# Shaping a nanobody against a short subunit dehydrogenase

A leucine surrounded by glutamates marks one helix of this short subunit dehydrogenase, offering a small hydrophobic foothold on a highly charged surface. A 123-residue nanobody was modelled against that surface.

Target sequence: MNFKDKVVIVTGGGQGIGRCIAQTFASKGAKVVIAEIDDEAGLENEEYIRKNGGEALFVHTDVALEEDVKNMVNKTIETYGKIDILINNAGIGSGGTIYTILSQ

Starting nanobody: QVQLQESGGGLVQAGSSLRLACAATGSTFSIYIMGWYRQAPGKQRGMVAIISSNGRTVYADSVKGRFTISRDNAKNTVYLQMNSLKPEDTATYYCHARTRDDDDDPDDFEKYWGQGTQVTVSS

Predicted complex (target, then binder):
Amino acid sequence: MNFKDKVVIVTGGGQGIGRCIAQTFASKGAKVVIAEIDDEAGLENEEYIRKNGGEALFVHTDVALEEDVKNMVNKTIETYGKIDILINNAGIGSGGTIYTILSQ
Amino acid sequence: QVQLQESGGGLVQAGSSLRLACAATGSTFSIYIMGWYRQAPGKQRGMVAIISSNGRTVYADSVKGRFTISRDNAKNTVYLQMNSLKPEDTATYYCHARTRDDDDDPDDFEKYWGQGTQVTVSS
Repeated sequence: MNFKDKVVIVTGGGQGIGRCIAQTFASKGAKVVIAEIDDEAGLENEEYIRKNGGEALFVHTDVALEEDVKNMVNKTIETYGKIDILINNAGIGSGGTIYTILSQ
Repeated sequence: QVQLQESGGGLVQAGSSLRLACAATGSTFSIYIMGWYRQAPGKQRGMVAIISSNGRTVYADSVKGRFTISRDNAKNTVYLQMNSLKPEDTATYYCHARTRDDDDDPDDFEKYWGQGTQVTVSS
């Protein structure tokens, strides 16, 4: 499946399953926003994706905080112009990942 | 196998500046993230500033605009310029490095800490 020119937000995207999801979308041509509370993990995954030829942006995000979620959305639109897909991985625990496809 | 050596700590008055340095020596591997953490008595160790190998930075809110992290990749050395120091900046400052022995496994990171350098800011 090809995600060229899609803008994908992955919450919890610096660690564990979320890190792998972010890298997989980037490898398929997506522009990935890594929404992550752990600054070191988020920055590391951004650098990893970029070194492998992908596009990524780390945004410090605690999904429990409304202001952080607003900032995440604002930074995504400022950088990539849209949001196509939201992978709601943070706060789900180990039980699953929920995604939402947003229209362009 | 990585050794981190901090320098530049000391006792200063509020409003002063200090520059911390941390050199990483040892094995021949990739160092992705370097940074500074601090721990005041009775508190948990907290992030102050981190910098990636390509110069991307993240700062704690309490130090933004006052502290600047930089690195010299040729020397695997990271610096923390601390301006407008406040008594609440008093802490032991620790150098930190996130490294990898093998670039083939993106999840295989090792973390290393220095022994710390004391920064004391008097009013």

All structures and binding outcomes here were computed, and none was measured. Numbering runs sequentially along each chain rather than following an antibody scheme.

In the starting model, the binder's Ile33, in the CDR1 loop, and Ile50, in CDR2, lay against target Leu43. Binder Tyr37, His96 and Arg98 converged on target Glu40, while the CDR3 loop reached target Arg19 and Tyr48. Each step was compared with the reference, the best design up to that point, and its substitutions were carried forward only if it became the new reference.

## Step 1. Positions 100 and 109

The interaction was predicted to suffer when arginine 100 to aspartate was paired with phenylalanine 109 to valine, both in CDR3. Asp100 escaped a like-charge encounter with target Arg19 and formed a salt bridge with target Lys51, but landed near the negative Glu44. Val109 had no steady contact. The pose shifted and binder Arg98 lost its bridge to target Glu40, so the costs may have outweighed the gains.

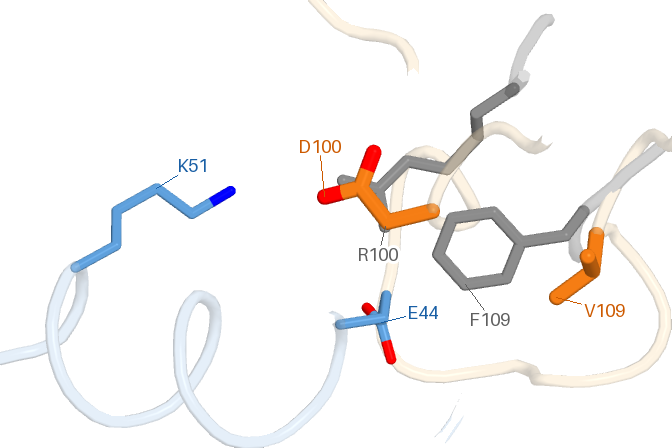
Arginine 100 to aspartate and phenylalanine 109 to valine by target Glu44 and Lys51, with old side chains gray, new ones orange and target residues blue. In every panel, a dashed line is a polar contact in that particular model; some don't hold up in repeat predictions, and the text doesn't count them.

## Step 2. Position 52

In our computational screen, serine 52 to isoleucine was predicted to weaken binding sharply. This CDR2 serine had rested on target Leu43, seemingly a natural partner for isoleucine. No reliable pose emerged, however, so contacts could not explain the failure in this background.

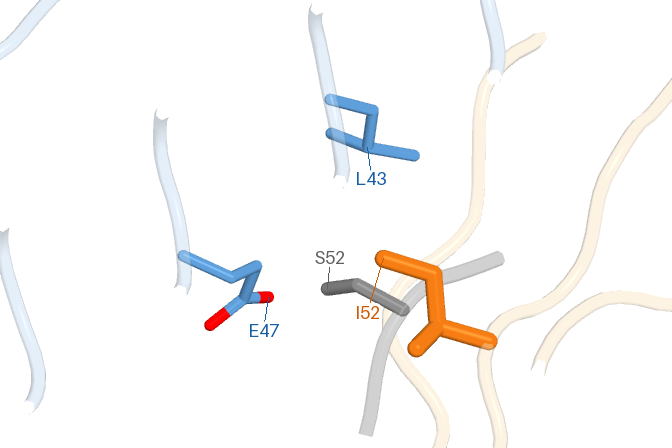
Serine 52 to isoleucine near target Leu43 and Glu47.

## Step 3. Positions 33 and 106

With isoleucine 33 to asparagine and proline 106 to glutamine, predicted binding went far down. Ile33 had packed against target Glu40, Leu43 and Glu44, while Pro106 in CDR3 touched Tyr48 and made a backbone hydrogen bond to Arg19. The variant could not be placed confidently, perhaps because polar amides replaced two nonpolar surfaces.

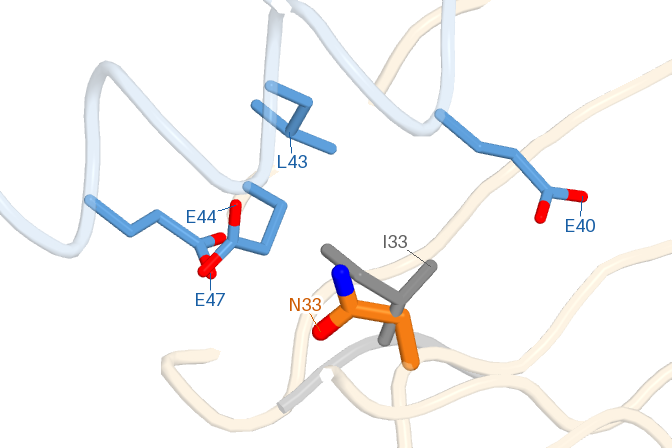
Isoleucine 33 to asparagine among target Glu40, Leu43, Glu44 and Glu47.

## Step 4. Positions 33 and 106

Isoleucine 33 to tyrosine with proline 106 to leucine left the modelled interaction much poorer, without a dependable pose. Both replacements offered nonpolar surface, so shape may have mattered too. Tyrosine is bulkier than isoleucine, and leucine lacks proline's restraint on the backbone.

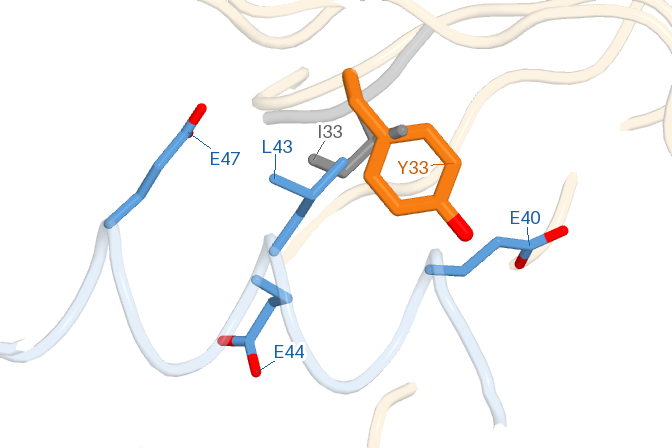
Isoleucine 33 to tyrosine among target Glu40, Leu43, Glu44 and Glu47.

## Step 5. Positions 32 and 56

The screen predicted much weaker binding for tyrosine 32 to glutamate with arginine 56 to phenylalanine. Tyr32 in CDR1 had only grazed target Glu47 and Lys51, whereas Arg56 in CDR2 packed on Leu43 and formed a salt bridge with Glu46. No trustworthy pose remained. Removing a positive charge and adding a negative one plausibly suited this acidic helix badly.

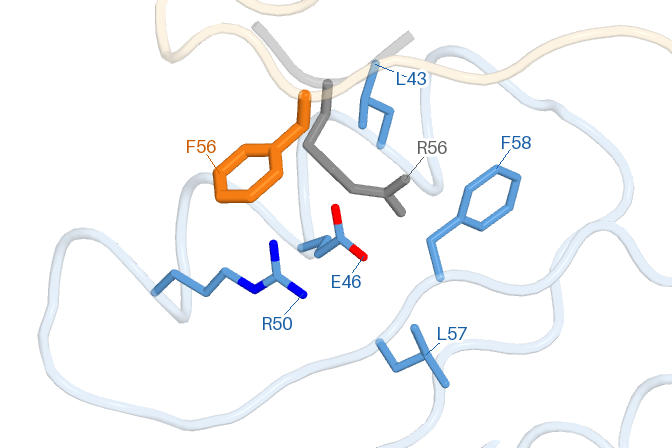
Arginine 56 to phenylalanine near target Leu43, Glu46 and Arg50.

## Step 6. Position 52

For serine 52 to glutamine, predicted binding fell steeply. Serine's contact with target Leu43 gave way to an uncertain pose. A long polar side chain may have fitted poorly beside the leucine, though no contacts were available to confirm this.

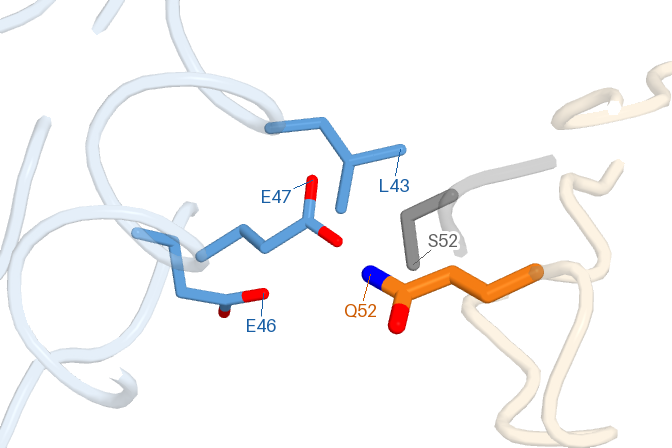
Serine 52 to glutamine beside target Leu43, Glu46 and Glu47.

## Step 7. Positions 96 and 111

The computed interaction suffered badly with histidine 96 to tyrosine and lysine 111 to tyrosine, both in CDR3. His96 had hydrogen-bonded to target Glu40, which Lys111 just brushed. The variant found no convincing pose, possibly because two large rings crowded that glutamate's polar surroundings.

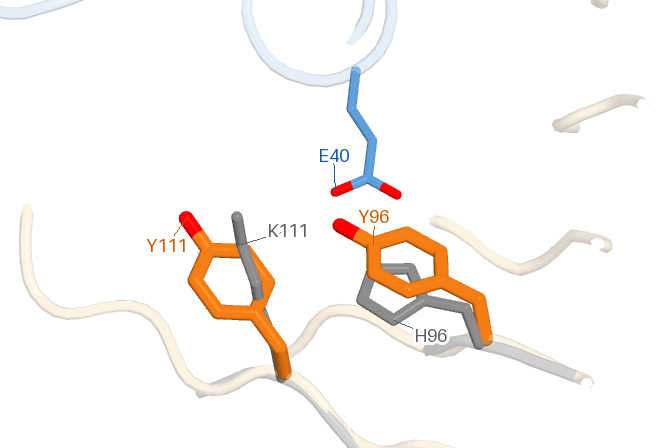
Histidine 96 to tyrosine and lysine 111 to tyrosine near target Glu40, overlaid on the earlier pose.

## Step 8. Positions 50 and 109

Isoleucine 50 to asparagine with phenylalanine 109 to tyrosine was predicted to weaken binding greatly, and the pose became unreliable. Ile50 had spanned target Asp39, Glu40 and Leu43, whereas Phe109 scarcely reached Glu44. Lost nonpolar packing at 50 seemed the likelier cause, although it was not tested alone.

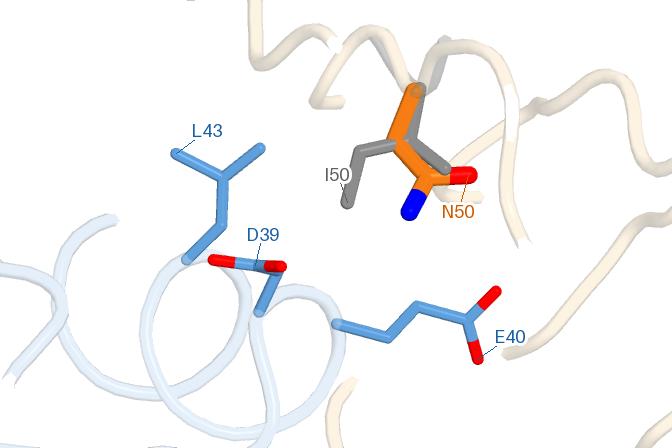
Isoleucine 50 to asparagine by target Asp39, Glu40 and Leu43, overlaid on the earlier pose.

## Step 9. Positions 30 and 109

With serine 30 to aspartate in CDR1 and phenylalanine 109 to leucine, predicted binding went up, and this pair entered the reference. Neither new side chain touched the target steadily. Binder Arg98 moved its salt bridge from target Glu40 to Glu44, but that exchange did not clearly explain the gain.

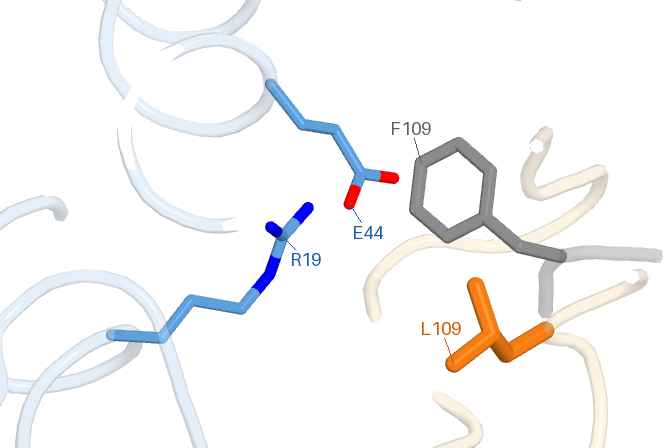
Phenylalanine 109 to leucine, shown with target Arg19 and Glu44.

## Step 10. Position 98

The interaction with the arginine 98 to histidine variant was predicted to suffer. Arginine had packed on target Glu40 and Ala41 and bridged to Glu44. Histidine lay against both glutamates but formed no salt bridge. Being shorter and mostly neutral, it probably could not supply the charge this spot favored.

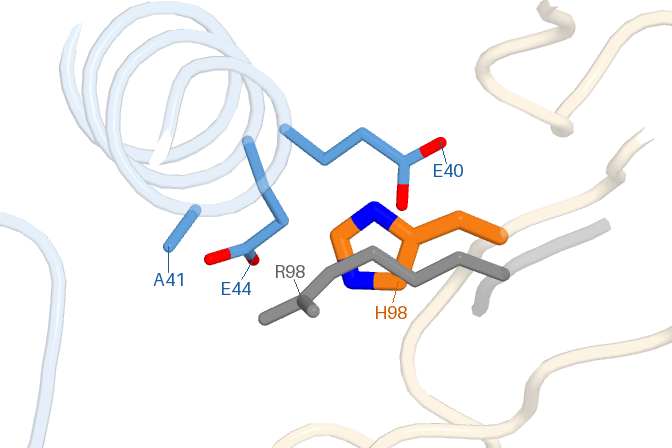
Arginine 98 to histidine near target Glu40, Ala41 and Glu44.

## Step 11. Positions 54 and 100

In the screen, asparagine 54 to phenylalanine with arginine 100 to lysine was predicted to strengthen binding, and both were kept. At 54 in CDR2, hydrogen bonds to target Glu47 gave way to packing across Glu47, Arg50 and Lys51, whose carbon stems can support a ring. Lys100 only skimmed target Tyr48, giving up a bridge to Glu44 but also the likely repulsion from Arg19. Binder Asp30 now paired with target Lys51, and binder Tyr32 settled onto Glu47 and Tyr48. Either substitution could have driven the gain.

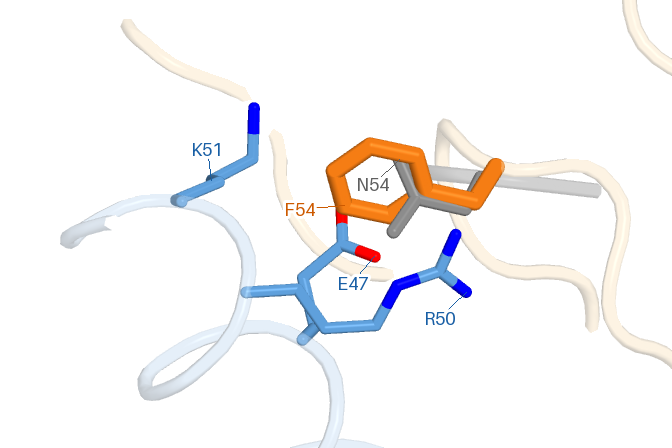
Asparagine 54 to phenylalanine against target Glu47, Arg50 and Lys51, with the old binder overlaid on the new pose.

## Step 12. Positions 54 and 56

After phenylalanine 54 to leucine and arginine 56 to glutamine, predicted binding dropped a long way, with no credible pose. The pair removed the ring covering target Glu47, Arg50 and Lys51, along with the arginine that bridged to Glu46 and hydrogen-bonded to the backbone of Phe58. Either loss might have unseated CDR2.

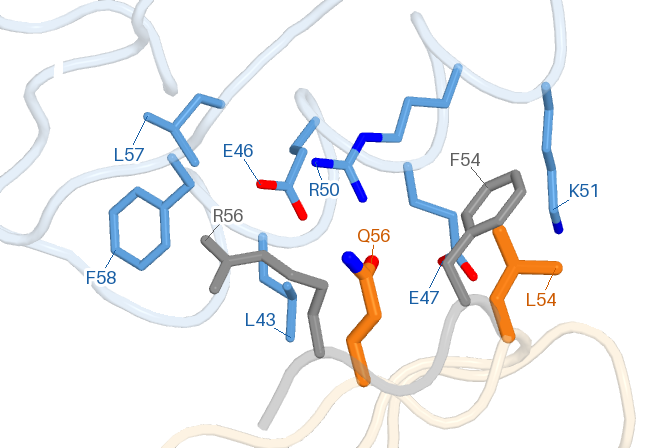
Phenylalanine 54 to leucine and arginine 56 to glutamine near target Glu46, Glu47, Arg50, Lys51 and Phe58.

## Step 13. Position 98

The modelled interaction benefited from arginine 98 to lysine, which joined the reference. Arginine had by now bridged target Glu40 and Glu44, while lysine bridged only Glu44. Binder Tyr37 gained packing on target Glu40, and binder His96 lost its hydrogen bond there. These contacts did not account for the improvement, though lysine may have delivered the same charge with an easier fit.

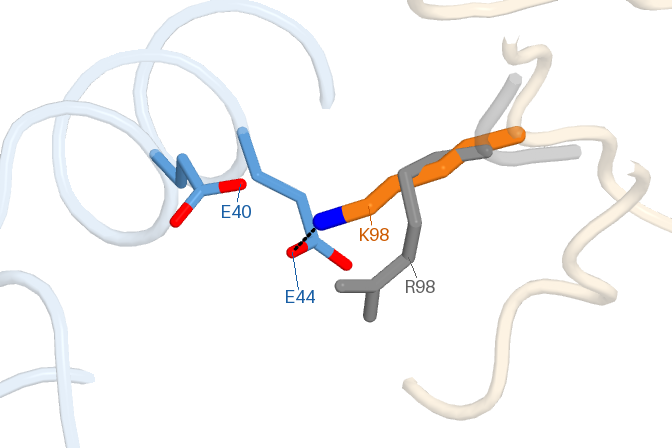
Arginine 98 to lysine beside target Glu40 and Glu44.

## Step 14. Positions 30 and 54

Aspartate 30 to asparagine with phenylalanine 54 to tyrosine was predicted to weaken binding severely. The salt bridge from 30 to target Lys51 became a hydrogen bond, while Tyr54 covered the same three residues as phenylalanine. The missing charge or the added hydroxyl could have been responsible, but the contact changes looked modest for so large a fall.

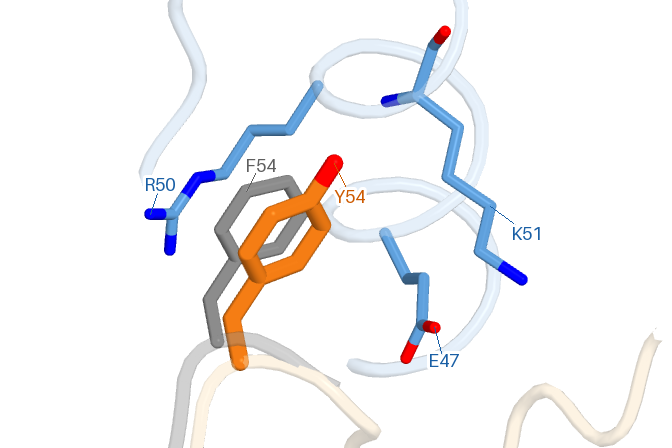
Phenylalanine 54 to tyrosine against target Glu47, Arg50 and Lys51.

## Step 15. Position 53

With serine 53 to aspartate in CDR2, predicted binding went down. Serine had hydrogen-bonded to target Glu47 through both backbone and side chain. Aspartate kept the backbone bond and gained a salt bridge to target Lys51, but put a negative charge beside Glu47. Repulsion in place of a hydrogen bond apparently outweighed the new bridge.

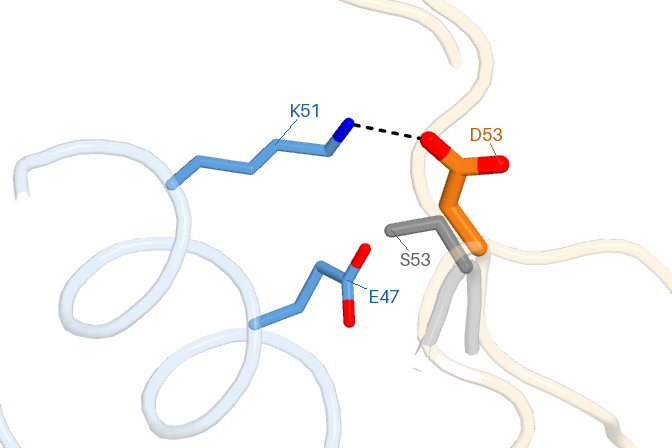
Serine 53 to aspartate near target Glu47 and Lys51.

## Step 16. Positions 33, 53, 54 and 106

Combining isoleucine 33 to asparagine, serine 53 to histidine, phenylalanine 54 to tyrosine and proline 106 to arginine was computed to harm the interaction greatly. The original residues had together engaged target Leu43, Glu44, Glu47, Tyr48, Arg50 and Lys51. With all three loops altered and no secure pose, no single cause could be identified.

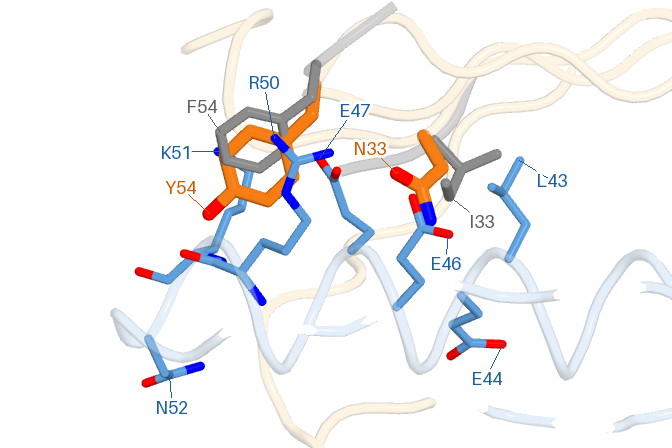
Isoleucine 33 to asparagine and phenylalanine 54 to tyrosine near target Leu43, Glu44, Glu47, Arg50 and Lys51, overlaid on the earlier pose.

## Step 17. Positions 54 and 56

The screen predicted far weaker binding for phenylalanine 54 to tyrosine with arginine 56 to phenylalanine. Tyr54 retained the ring's contacts. Phe56 packed on target Glu46 and Arg50, ending a like-charge encounter with the latter, but could neither bridge to Glu46 nor bond to the Phe58 backbone. Those losses probably hurt, although Tyr54 had also appeared in steps 14 and 16 and remained a suspect.

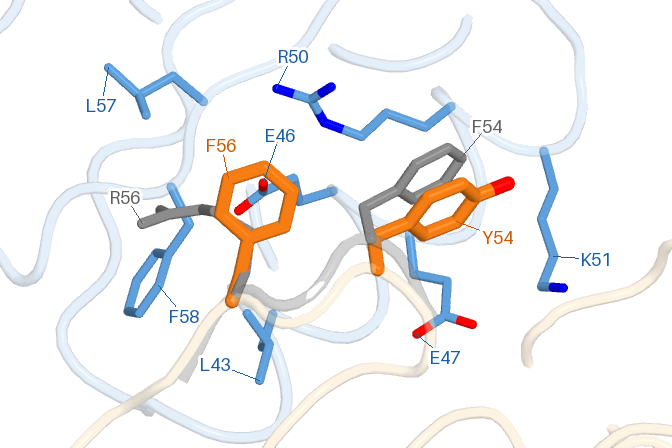
Phenylalanine 54 to tyrosine and arginine 56 to phenylalanine near target Glu46, Glu47, Arg50, Lys51 and Phe58.

## Step 18. Positions 52, 57, 58 and 102

For serine 52 to isoleucine, threonine 57 to alanine, valine 58 to alanine and aspartate 102 to proline together, predicted binding rose, and all four were kept. Ile52 added target Glu46 to serine's contacts with Leu43 and Glu47. Nearby in CDR2, Ala57 grazed target Leu43, and Ala58 held Asp39 while releasing Leu43 and Phe58. Pro102 in CDR3 made no steady contact. Elsewhere, binder Ile31 gained a backbone hydrogen bond to target Lys51.

Isoleucine 52 had fared badly alone in step 2. Smaller neighbors may now have made room for it, or the intervening substitutions may have changed its setting.

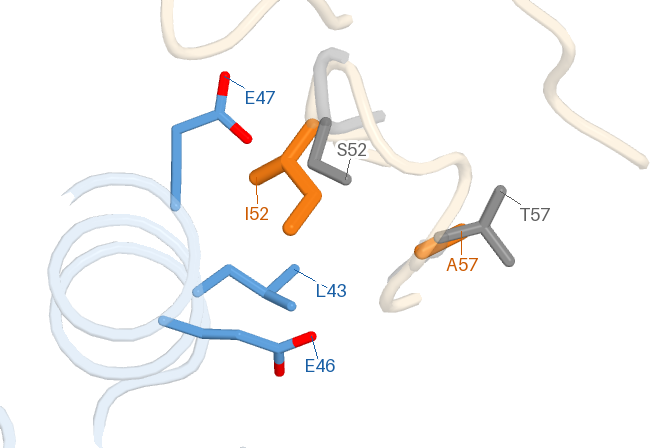
Serine 52 to isoleucine and threonine 57 to alanine near target Leu43, Glu46 and Glu47.

## Step 19. Positions 31 and 58

The predicted interaction suffered heavily with isoleucine 31 to alanine in CDR1 and alanine 58 to arginine. Ala31 lost the backbone hydrogen bond to target Lys51. Arg58 gained a salt bridge to target Asp39, a hydrogen bond to His60 and wider packing, so more contacts did not mean a better design. A loosened CDR1 or crowding at 58 might have been responsible.

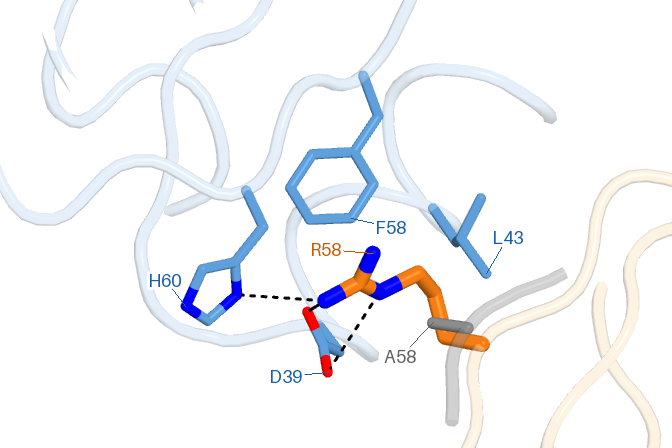
Alanine 58 to arginine among target Asp39, Leu43, Phe58 and His60.

## What the target wants from a binder

The design from step 18 was the best overall, with a confidently modelled interface and predicted binding far better than at the start. It carried the substitutions from steps 9, 11, 13 and 18.

Final nanobody: QVQLQESGGGLVQAGSSLRLACAATGSTFDIYIMGWYRQAPGKQRGMVAIIISFGRAAYADSVKGRFTISRDNAKNTVYLQMNSLKPEDTATYYCHAKTKDPDDDPDDLEKYWGQGTQVTVSS

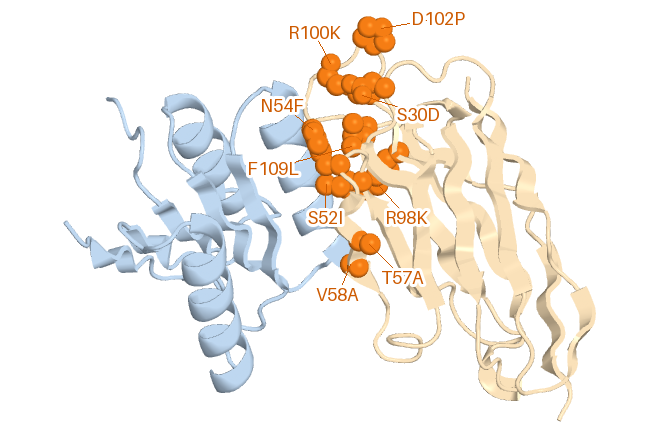
The final complex, with the target pale blue, the binder pale orange and side chains that differ from the start as orange spheres.

The predictions favored nonpolar packing along the target's helix. Binder Ile50 and Ile52 covered target Leu43, binder Ile33 and Leu109 lay on Glu44, and binder Tyr32 and Pro106 met Tyr48. Binder Phe54 rested across target Glu47, Arg50 and Lys51. Isoleucine at 52 was favored only in the later background, alongside alanines at 57 and 58.

Around that packing, the predictions favored matched charges and hydrogen bonds. Position 98 needed a positive side chain for target Glu40 and Glu44, preferably lysine. Binder Arg56 paired with target Glu46, while binder Asp30 and Asp107 met target Lys51 and Arg19, respectively. Binder Tyr37 and His96 hydrogen-bonded to target Glu40, binder Ser53 to Glu47, and the backbone of binder Ile31 to Lys51.

The clearest things to avoid, each tested alone, were aspartate at 53, histidine at 98 and, in the starting background, glutamine at 52. The predictions also disfavored every variant that replaced Ile33, Ile50, Phe54, Arg56, His96 or Pro106. Those substitutions always came with others, so their individual costs remained uncertain.